The target is bacterial 2-amino-4-hydroxy-6-hydroxymethyldihydropteridine pyrophosphokinase, an enzyme of folate synthesis. The site is a mostly helical surface where nonpolar side chains lie among charged ones.

Target sequence: MSIEDIYIGIGSNLTNPVSIVHDAIICLDKISGSELVKCSSLYQSEPVSDIPQDDYVNAVVAIKTDLQPTILLLELQAIEHAFYRQRDPELKWAPRTLDLDVILYGNRNINDSHLTVPHPEMGKRLFVLKPLFEVAGEIYIPGLGSLSYLIDQAAPIDMRIIRKPFIPG

The starting design is an 87-residue minibinder that meets this site with its second and third helices and the loop between them.

Starting sequence: QVSKKDVKETLKEAKKIYKKVDKKFPKDSVEDQLFKSMKIVRDEVIDQLEFEGPKEEVKHFSIVRKKLYKIIKKKHKKKSGGKGGKR

Modelled complex:
């Protein structure tokens, strides 16, 4: 297992997004060579889209893994695809059931063809920054600054905690 | 519970797919070959398998990926370390 924590952002905005996020956390714990360390609360926010949708539910988890970053990304994509298939295999262009993003990989900077870490949009996303603060506390984000600074600078959105942190089994 | 029989069968297909990926991209890293191979494996075998839900499906392919990774690493070690065996 890695010495450093890897932070994964989780989001869903479809029917029953709380259940989807909960099951995604369980799937993250089932990745061979990885271990779930900590989960944030589940946060709900209003959608910013003109298209009618359910509210977004977001969380962040910390994992430890012996996987290389590219292989971890492969596993995350596999989870997303499993949820897409189970929800509605007949709707090829349906809204995504689940988004999983690598937010941070310890203090590393990663910039390859498949993966950019720190996540390039994290500094703008309060729905990432707040749950990340819950699991990581005050940390310095390479290239972006302290987490509390980023939270202060992010565009405000209505967010509330709707579920306590969950750890599988 | 993940079926050991299903893992065995999926790994058999994964090895066939890896051989094709290795021929097409022989200079790719272990990780890049594994990435390419496992994406194809999922696409080719997913409709032939029945899972109780996403949790079982994820575990199944994660086990297959772990086993294939060991195989690919071993093949790459032979390419670099087995100079007398390279022909």
């Amino acid at each position: 297992m890695s010495i450093e924590d890897i932070y994964i952002g989780i989001g869903s905005n479809l029917t029953n997004p709380v259940s989807i996020v909960h099951d995604a956390i369980i799937c993250l714990d089932k990745i061979s060579g990885s271990e779930l360390v900590k989960c944030s609360s589940l946060y709900q926010s209003e959608p910013v889209s003109d298209i009618p949708q359910d509210d977004y539910v977001n969380a962040v988890v910390a994992i430890k893994t012996d996987l290389q970053p590219t292989i971890l990304l492969l596993e995350l994509q596999a989870i997303e695809h499993a949820f897409y298939r189970q929800r509605d295999p007949e709707l090829k262009w349906a809204p995504r059931t689940l988004d999983l993003d690598v937010i941070l990989y310890g203090n590393r900077n990663i910039n390859d063809s498949h993966l950019t870490v720190p996540h390039p949009e994290m500094g703008k996303r309060l729905f990432v920054l707040k749950p990340l603060f819950e699991v990581a506390g005050e940390i310095y984000i390479p290239g972006l600054g302290s987490l509390s600074y980023l939270i202060d600078q992010a565009a405000p959105i209505d967010m509330r905690i709707i579920r306590k942190p969950f750890i599988p089994g | 519970q993940v079926s050991k029989k299903d893992v065995k069968e999926t790994l058999k297909e994964a090895k066939k797919i890896y051989k094709k990926v290795d021929k097409k991209f022989p200079k790719d890293s272990v990780e890049d070959q594994l990435f390419k191979s496992m994406k194809i494996v999922r696409d080719e075998v997913i409709d032939q398998l029945e899972f109780e839900g996403p949790k079982e499906e994820v575990k199944h392919f994660s086990i297959v990926r772990k086993k294939l990774y060991k195989i690919i690493k071993k093949k790459h070690k032979k390419k670099s370390g087995g100079k007398g065996g390279k022909r």

All structures and effects on binding described here are computed rather than measured. Each variant makes one substitution in the baseline, the best binder design so far.

## Variant 1: R42Q

What does R42Q do in helix 2?

It is computed to be strongly unfavorable. Binder Arg42 rests against target Ala78, whereas the glutamine variant has no reliable bound pose. Arginine's reach or charge may matter, though this contact alone hardly explains so large an effect.

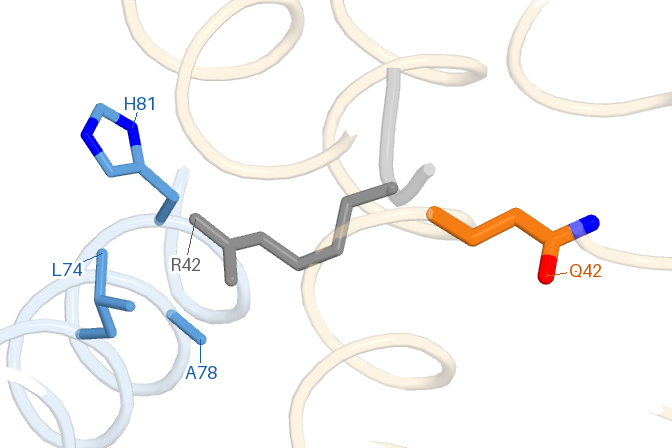
R42Q is shown with the old side chain in gray, the new one in orange, and target Leu74, Ala78 and His81 in blue. Throughout, dashed lines are the polar contacts of just the one model drawn; the text counts only contacts that most of the models share.

## Variant 2: R65S

How does R65S fare in helix 3?

The variant is far less likely to bind, by the model. Binder Arg65 forms a salt bridge with target Glu75, hydrogen-bonds to the backbone of target Ser32, and lies against target Leu67 and Ile71. Serine is probably too short to span these partners, and the binder's placement becomes uncertain.

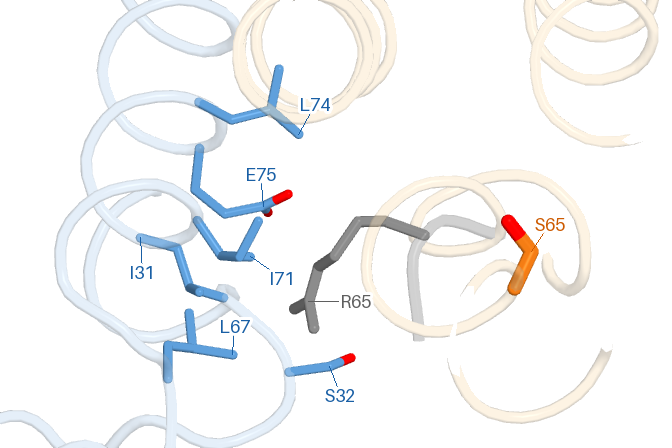
R65S is overlaid on the baseline pose near target Ser32, Leu67, Ile71 and Glu75.

## Variant 3: E31L

What follows from E31L in helix 2?

This substitution is computed to be highly unfavorable. Binder Glu31 sits against target Gln68 and Ile71, and no dependable complex emerges with leucine. A nonpolar side chain might seem suited to a neighboring isoleucine, so the contacts leave the result unexplained.

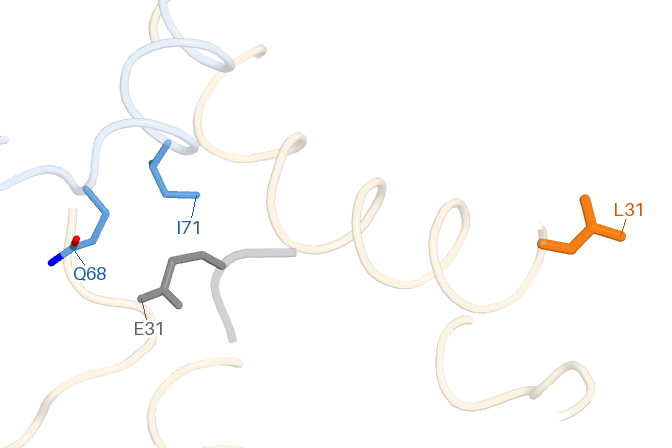
E31L is overlaid on the baseline pose beside target Gln68 and Ile71.

## Variant 4: R65Y

What happens when R65Y introduces an aromatic ring?

Binding becomes much less likely, by the model, with no clear pose. Tyrosine can donate a hydrogen bond, but it lacks the charge that pairs arginine with target Glu75, which may be part of the cost.

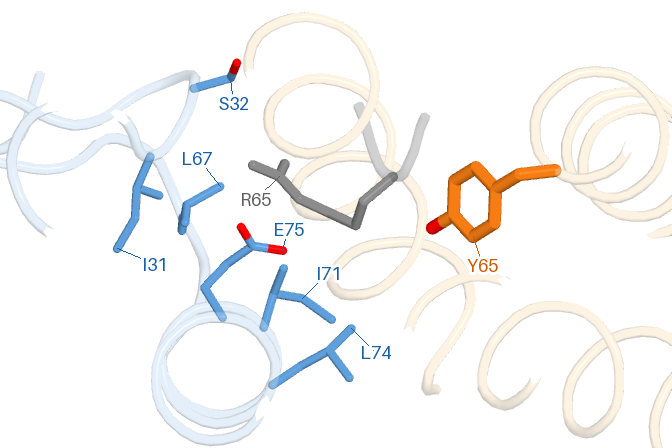
R65Y is placed on the baseline pose near target Ser32, Ile71 and Glu75.

## Variant 5: I46R

How does the design respond to I46R in helix 2?

The substitution is computed to be roughly neutral and is not kept. Binder Ile46 touches target Arg85. The new arginine retains that contact, lies along target His81 and hydrogen-bonds to its backbone, while its own backbone bonds to target Arg85. Repulsion between the nearby arginines may cancel these gains.

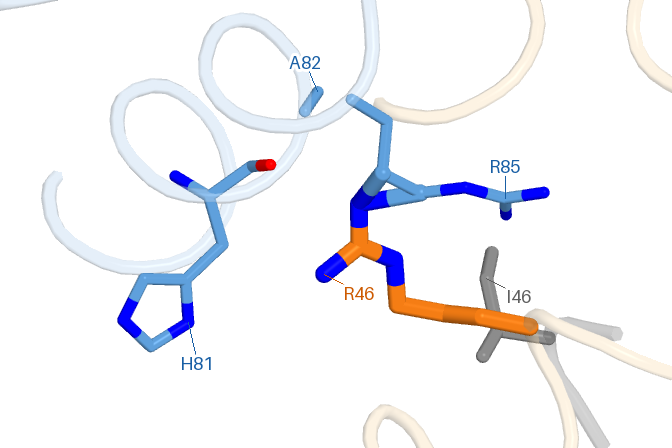
I46R appears with target His81, Ala82 and Arg85.

## Variant 6: R65W

What is the effect of the large ring in R65W?

It is computed to be strongly unfavorable, leaving the complex poorly defined. Tryptophan could in principle cover target Leu67 and Ile71, but its rigid, neutral ring probably cannot reproduce arginine's polar links.

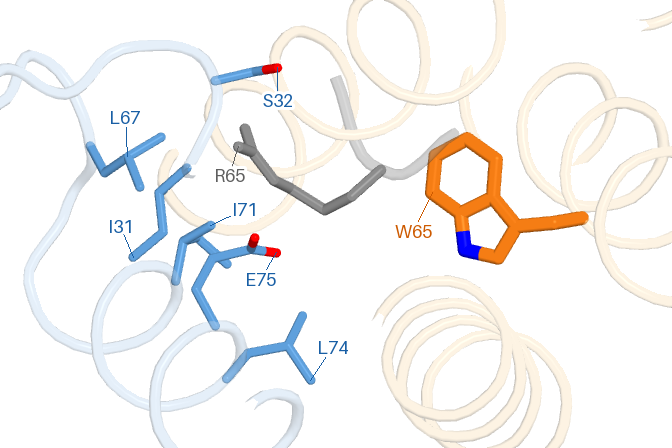
R65W is placed on the baseline pose near target Leu67, Ile71 and Glu75.

## Variant 7: M38R

How does M38R in helix 2 compare with the baseline?

By the model, it is far less likely to bind. Binder Met38 lies against target Leu74, and the arginine variant finds no settled position. Burying a charge at this nonpolar contact is a plausible penalty.

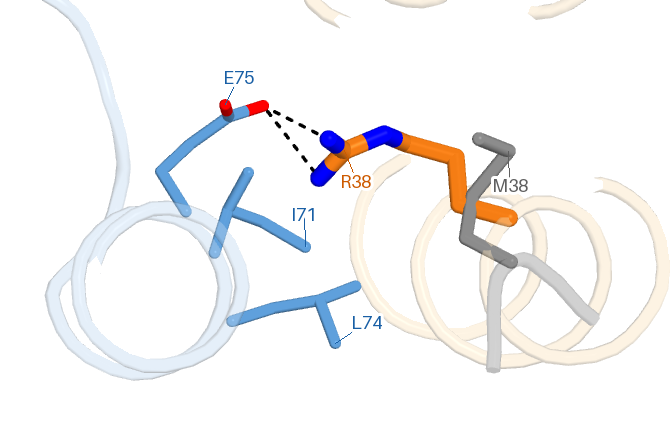
M38R appears with target Ile71, Leu74 and Glu75.

## Variant 8: D32E

What does lengthening an acidic side chain with D32E do?

The change is computed to be very unfavorable. Binder Asp32, in helix 2, only grazes target Thr70, yet with glutamate the binder cannot be reliably placed. So faint a contact does not explain the loss.

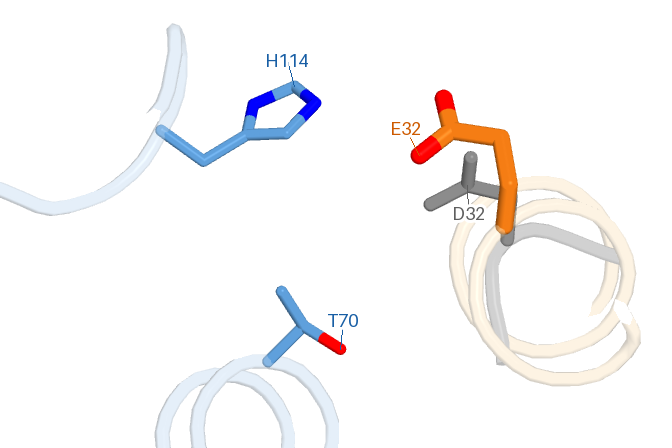
D32E appears with target Thr70 and His114.

## Variant 9: R65L

How does an aliphatic side chain fare in R65L?

The variant is much less likely to bind, by the model, and its pose is uncertain. Leucine matches the nonpolar character of target Leu67 and Ile71, but that apparently cannot replace arginine's bonds to target Ser32 and Glu75.

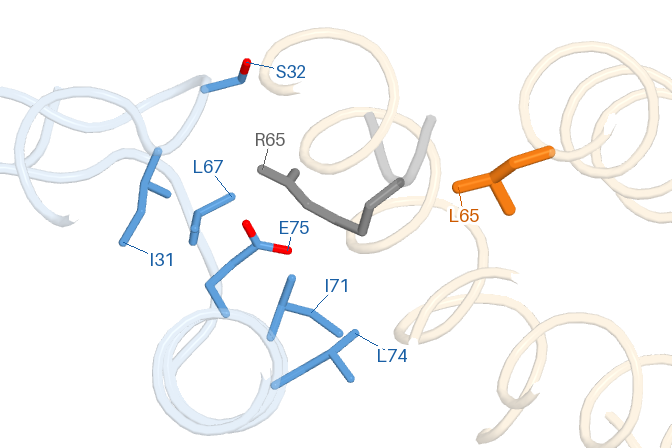
R65L is overlaid on the baseline pose near target Ser32, Leu67, Ile71 and Glu75.

## Variant 10: R65K

What happens when R65K exchanges one positive residue for another?

It is computed to be strongly unfavorable, with no trustworthy pose. Charge alone thus seems insufficient. Arginine's longer side chain and forked guanidinium group may be what let it reach target Glu75 and the Ser32 backbone together.

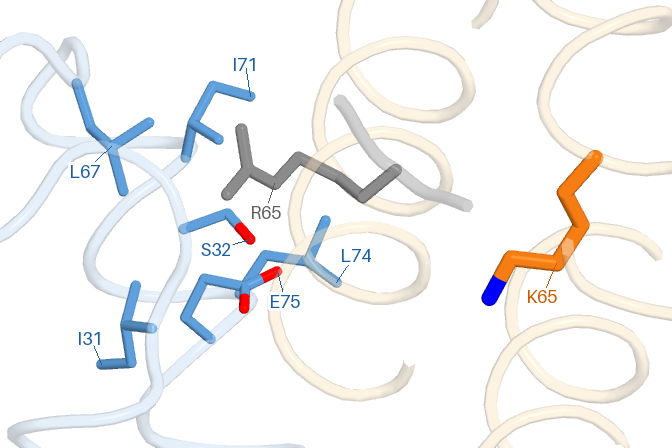
R65K is overlaid on the baseline pose near target Ser32 and Glu75.

## Variant 11: D32L

What comes of removing a charge with D32L?

Binding is far less likely, by the model. The marginal contact with target Thr70 gives way to an unresolved complex. Since glutamate also fares badly, aspartate may support the binder's local structure, though the contacts cannot establish this.

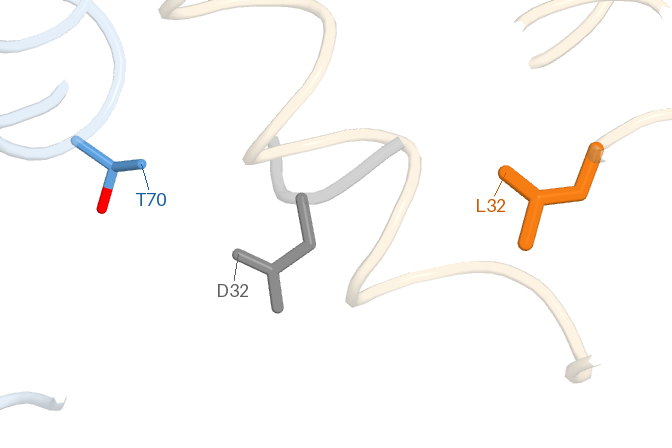
D32L is placed on the baseline pose beside target Thr70.

## Variant 12: E57M

What does E57M do in helix 3?

It is computed to be strongly favorable and becomes the baseline. Binder Glu57 touches target Ala82 and forms a salt bridge with target Arg85. Methionine gives up the bridge but stays against the alanine, whose nonpolar surface may suit it better.

The surrounding interface also shifts. Binder Arg42 moves from target Ala78 to His81, binder Asp47 gains a hydrogen bond to that histidine, and binder Phe61 meets target Leu74. Binder Ile46 and Lys55 lose contact with target Arg85 and Lys30, respectively. Some of the benefit may come from this rearrangement.

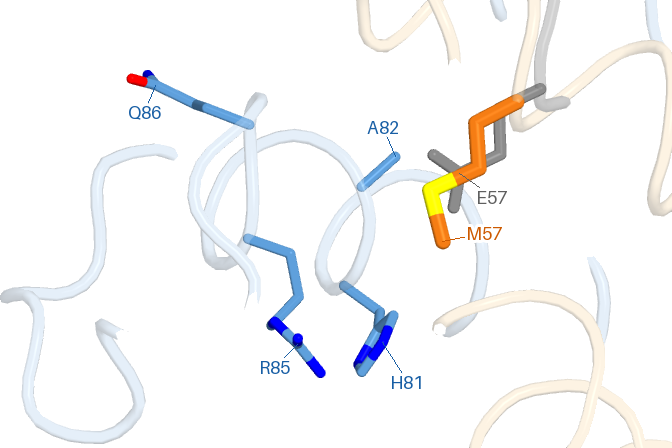
E57M appears with target His81, Ala82, Arg85 and Gln86.

## Variant 13: E31P

How does E31P fare on the baseline carrying E57M?

It is about as likely to bind, by the model, and is not carried forward. Proline contacts target Gln68 and Ile71 as glutamate does. The charge therefore looks dispensable, and leucine's result may reflect shape, although it comes from a different baseline.

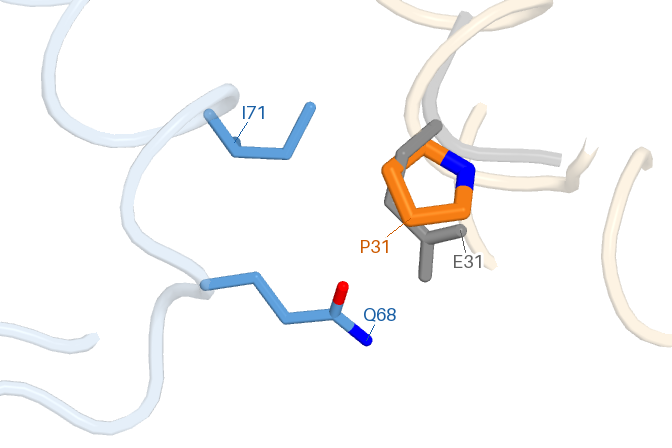
E31P appears with target Gln68 and Ile71.

## Variant 14: D47L

What follows from D47L in helix 2?

The substitution is computed to be highly unfavorable. Binder Asp47 hydrogen-bonds to target His81 and forms a salt bridge with target Arg85. Leucine's side chain can do neither, which probably explains why no clear pose remains.

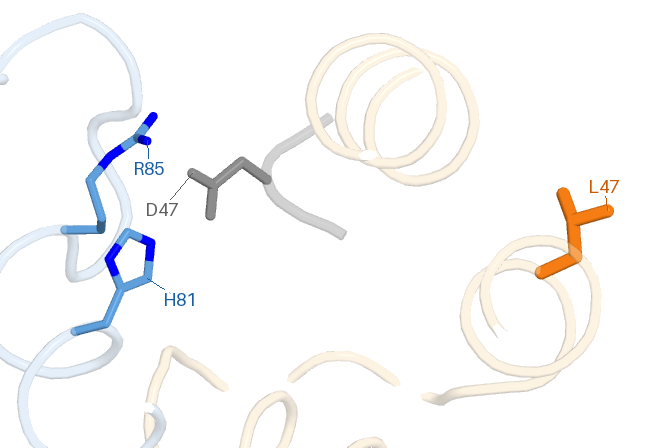
D47L is overlaid on the baseline pose beside target His81 and Arg85.

## Variant 15: F61N

What happens when F61N removes a ring from helix 3?

The effect is computed to be about neutral, and the baseline stays. Binder Phe61 covers target Leu74, Glu75 and Ala78, while asparagine only brushes the latter two. Binder Phe35 gains contact with target Leu73, binder Lys55 leaves target Cys27, and binder Ser62 loses its hydrogen bonding to target Ser32. The ring's packing appears dispensable.

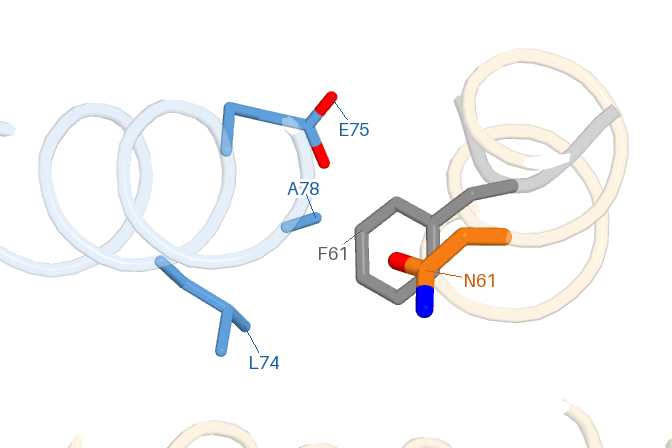
F61N appears with target Leu74, Glu75 and Ala78.

## Variant 16: P54V

How does the design respond to P54V in the loop?

It becomes far less likely to bind, by the model. Binder Pro54 nestles against target Ala82 and Phe83, while valine leaves the pose in doubt. Both are nonpolar, so proline's restraint of the backbone may be what matters.

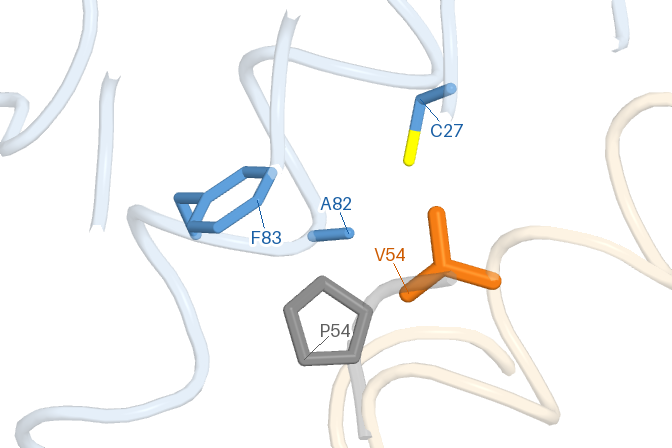
P54V appears with target Cys27, Ala82 and Phe83.

## Variant 17: L34S

What is the effect of L34S in helix 2?

It is computed to be very unfavorable. Binder Leu34 makes a hydrophobic contact with target Ile71. Small, polar serine probably leaves that surface uncovered, and no dependable complex is predicted.

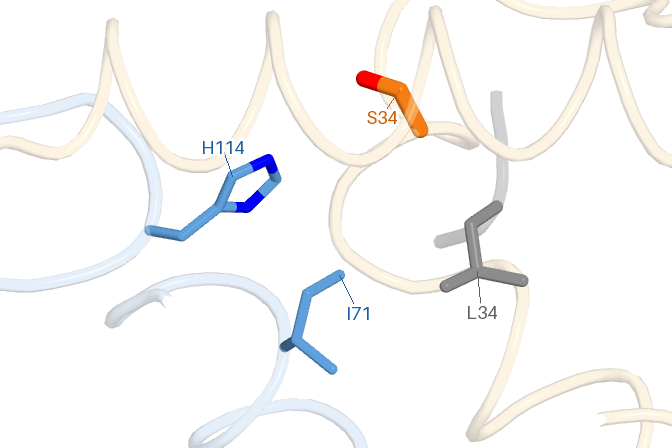
L34S is placed on the baseline pose near target Ile71 and His114.

## Variant 18: K55I

How does K55I fare in helix 3?

The variant is more likely to bind, by the model, and becomes the baseline. Binder Lys55 forms a salt bridge with target Asp23 and lies across target Ile26 and Cys27. Isoleucine keeps only the latter contacts, suggesting that a nonpolar fit is worth more here than the charge pair. Binder Lys59 and Arg65 also gain contact with target Lys30 and Leu67, respectively.

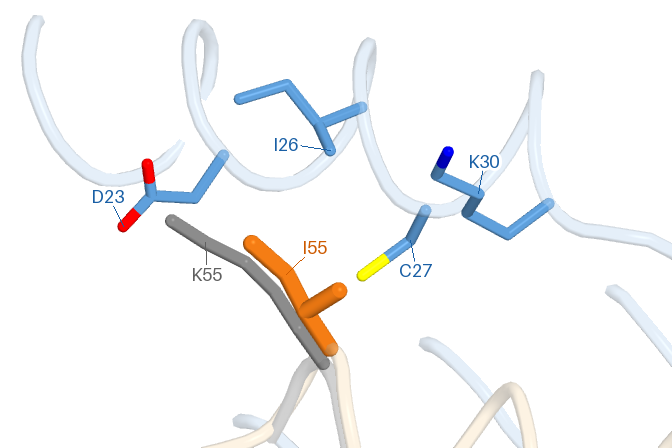
K55I appears with target Asp23, Ile26, Cys27 and Lys30.

## What the predictions favor

The best design carries E57M and K55I. It has a confidently predicted interface and is far more likely to bind than the starting design, by the model.

Final sequence: QVSKKDVKETLKEAKKIYKKVDKKFPKDSVEDQLFKSMKIVRDEVIDQLEFEGPIEMVKHFSIVRKKLYKIIKKKHKKKSGGKGGKR

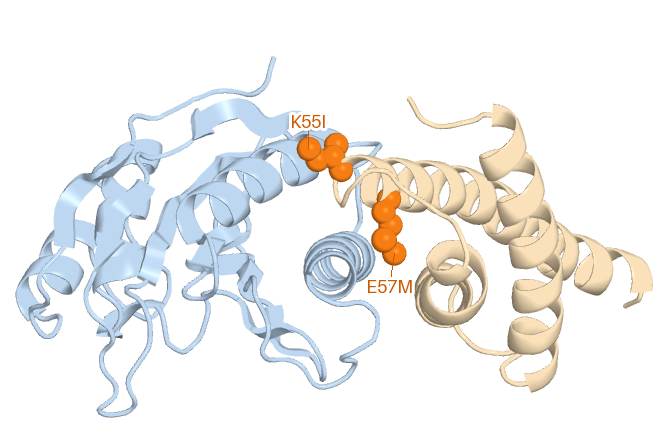
The final complex shows the target in pale blue and the binder in pale orange, with E57M and K55I as orange spheres.

The predictions favor two polar anchors on the binder: arginine at 65, bridging target Ser32 and Glu75, and aspartate at 47, engaging target His81 and Arg85. They favor nonpolar side chains opposite nonpolar patches, with binder Leu34 on target Ile71, binder Met38 on target Leu74, binder Ile55 on target Ile26 and Cys27, and binder Met57 on target Ala82 and, in the final design, alongside Arg85. At binder positions 55 and 57, this preference holds even at the price of a salt bridge.

They also favor keeping binder Pro54, Arg42 and Asp32, for less certain reasons. Binder positions 46 and 61 tolerate the substitutions tried, and position 31 tolerates proline, though leucine there fares badly in the starting design. The main changes to avoid, by the model, are polar or charged residues at binder positions 34 and 38, a nonpolar residue at 47, and replacement of binder Arg65, even by lysine.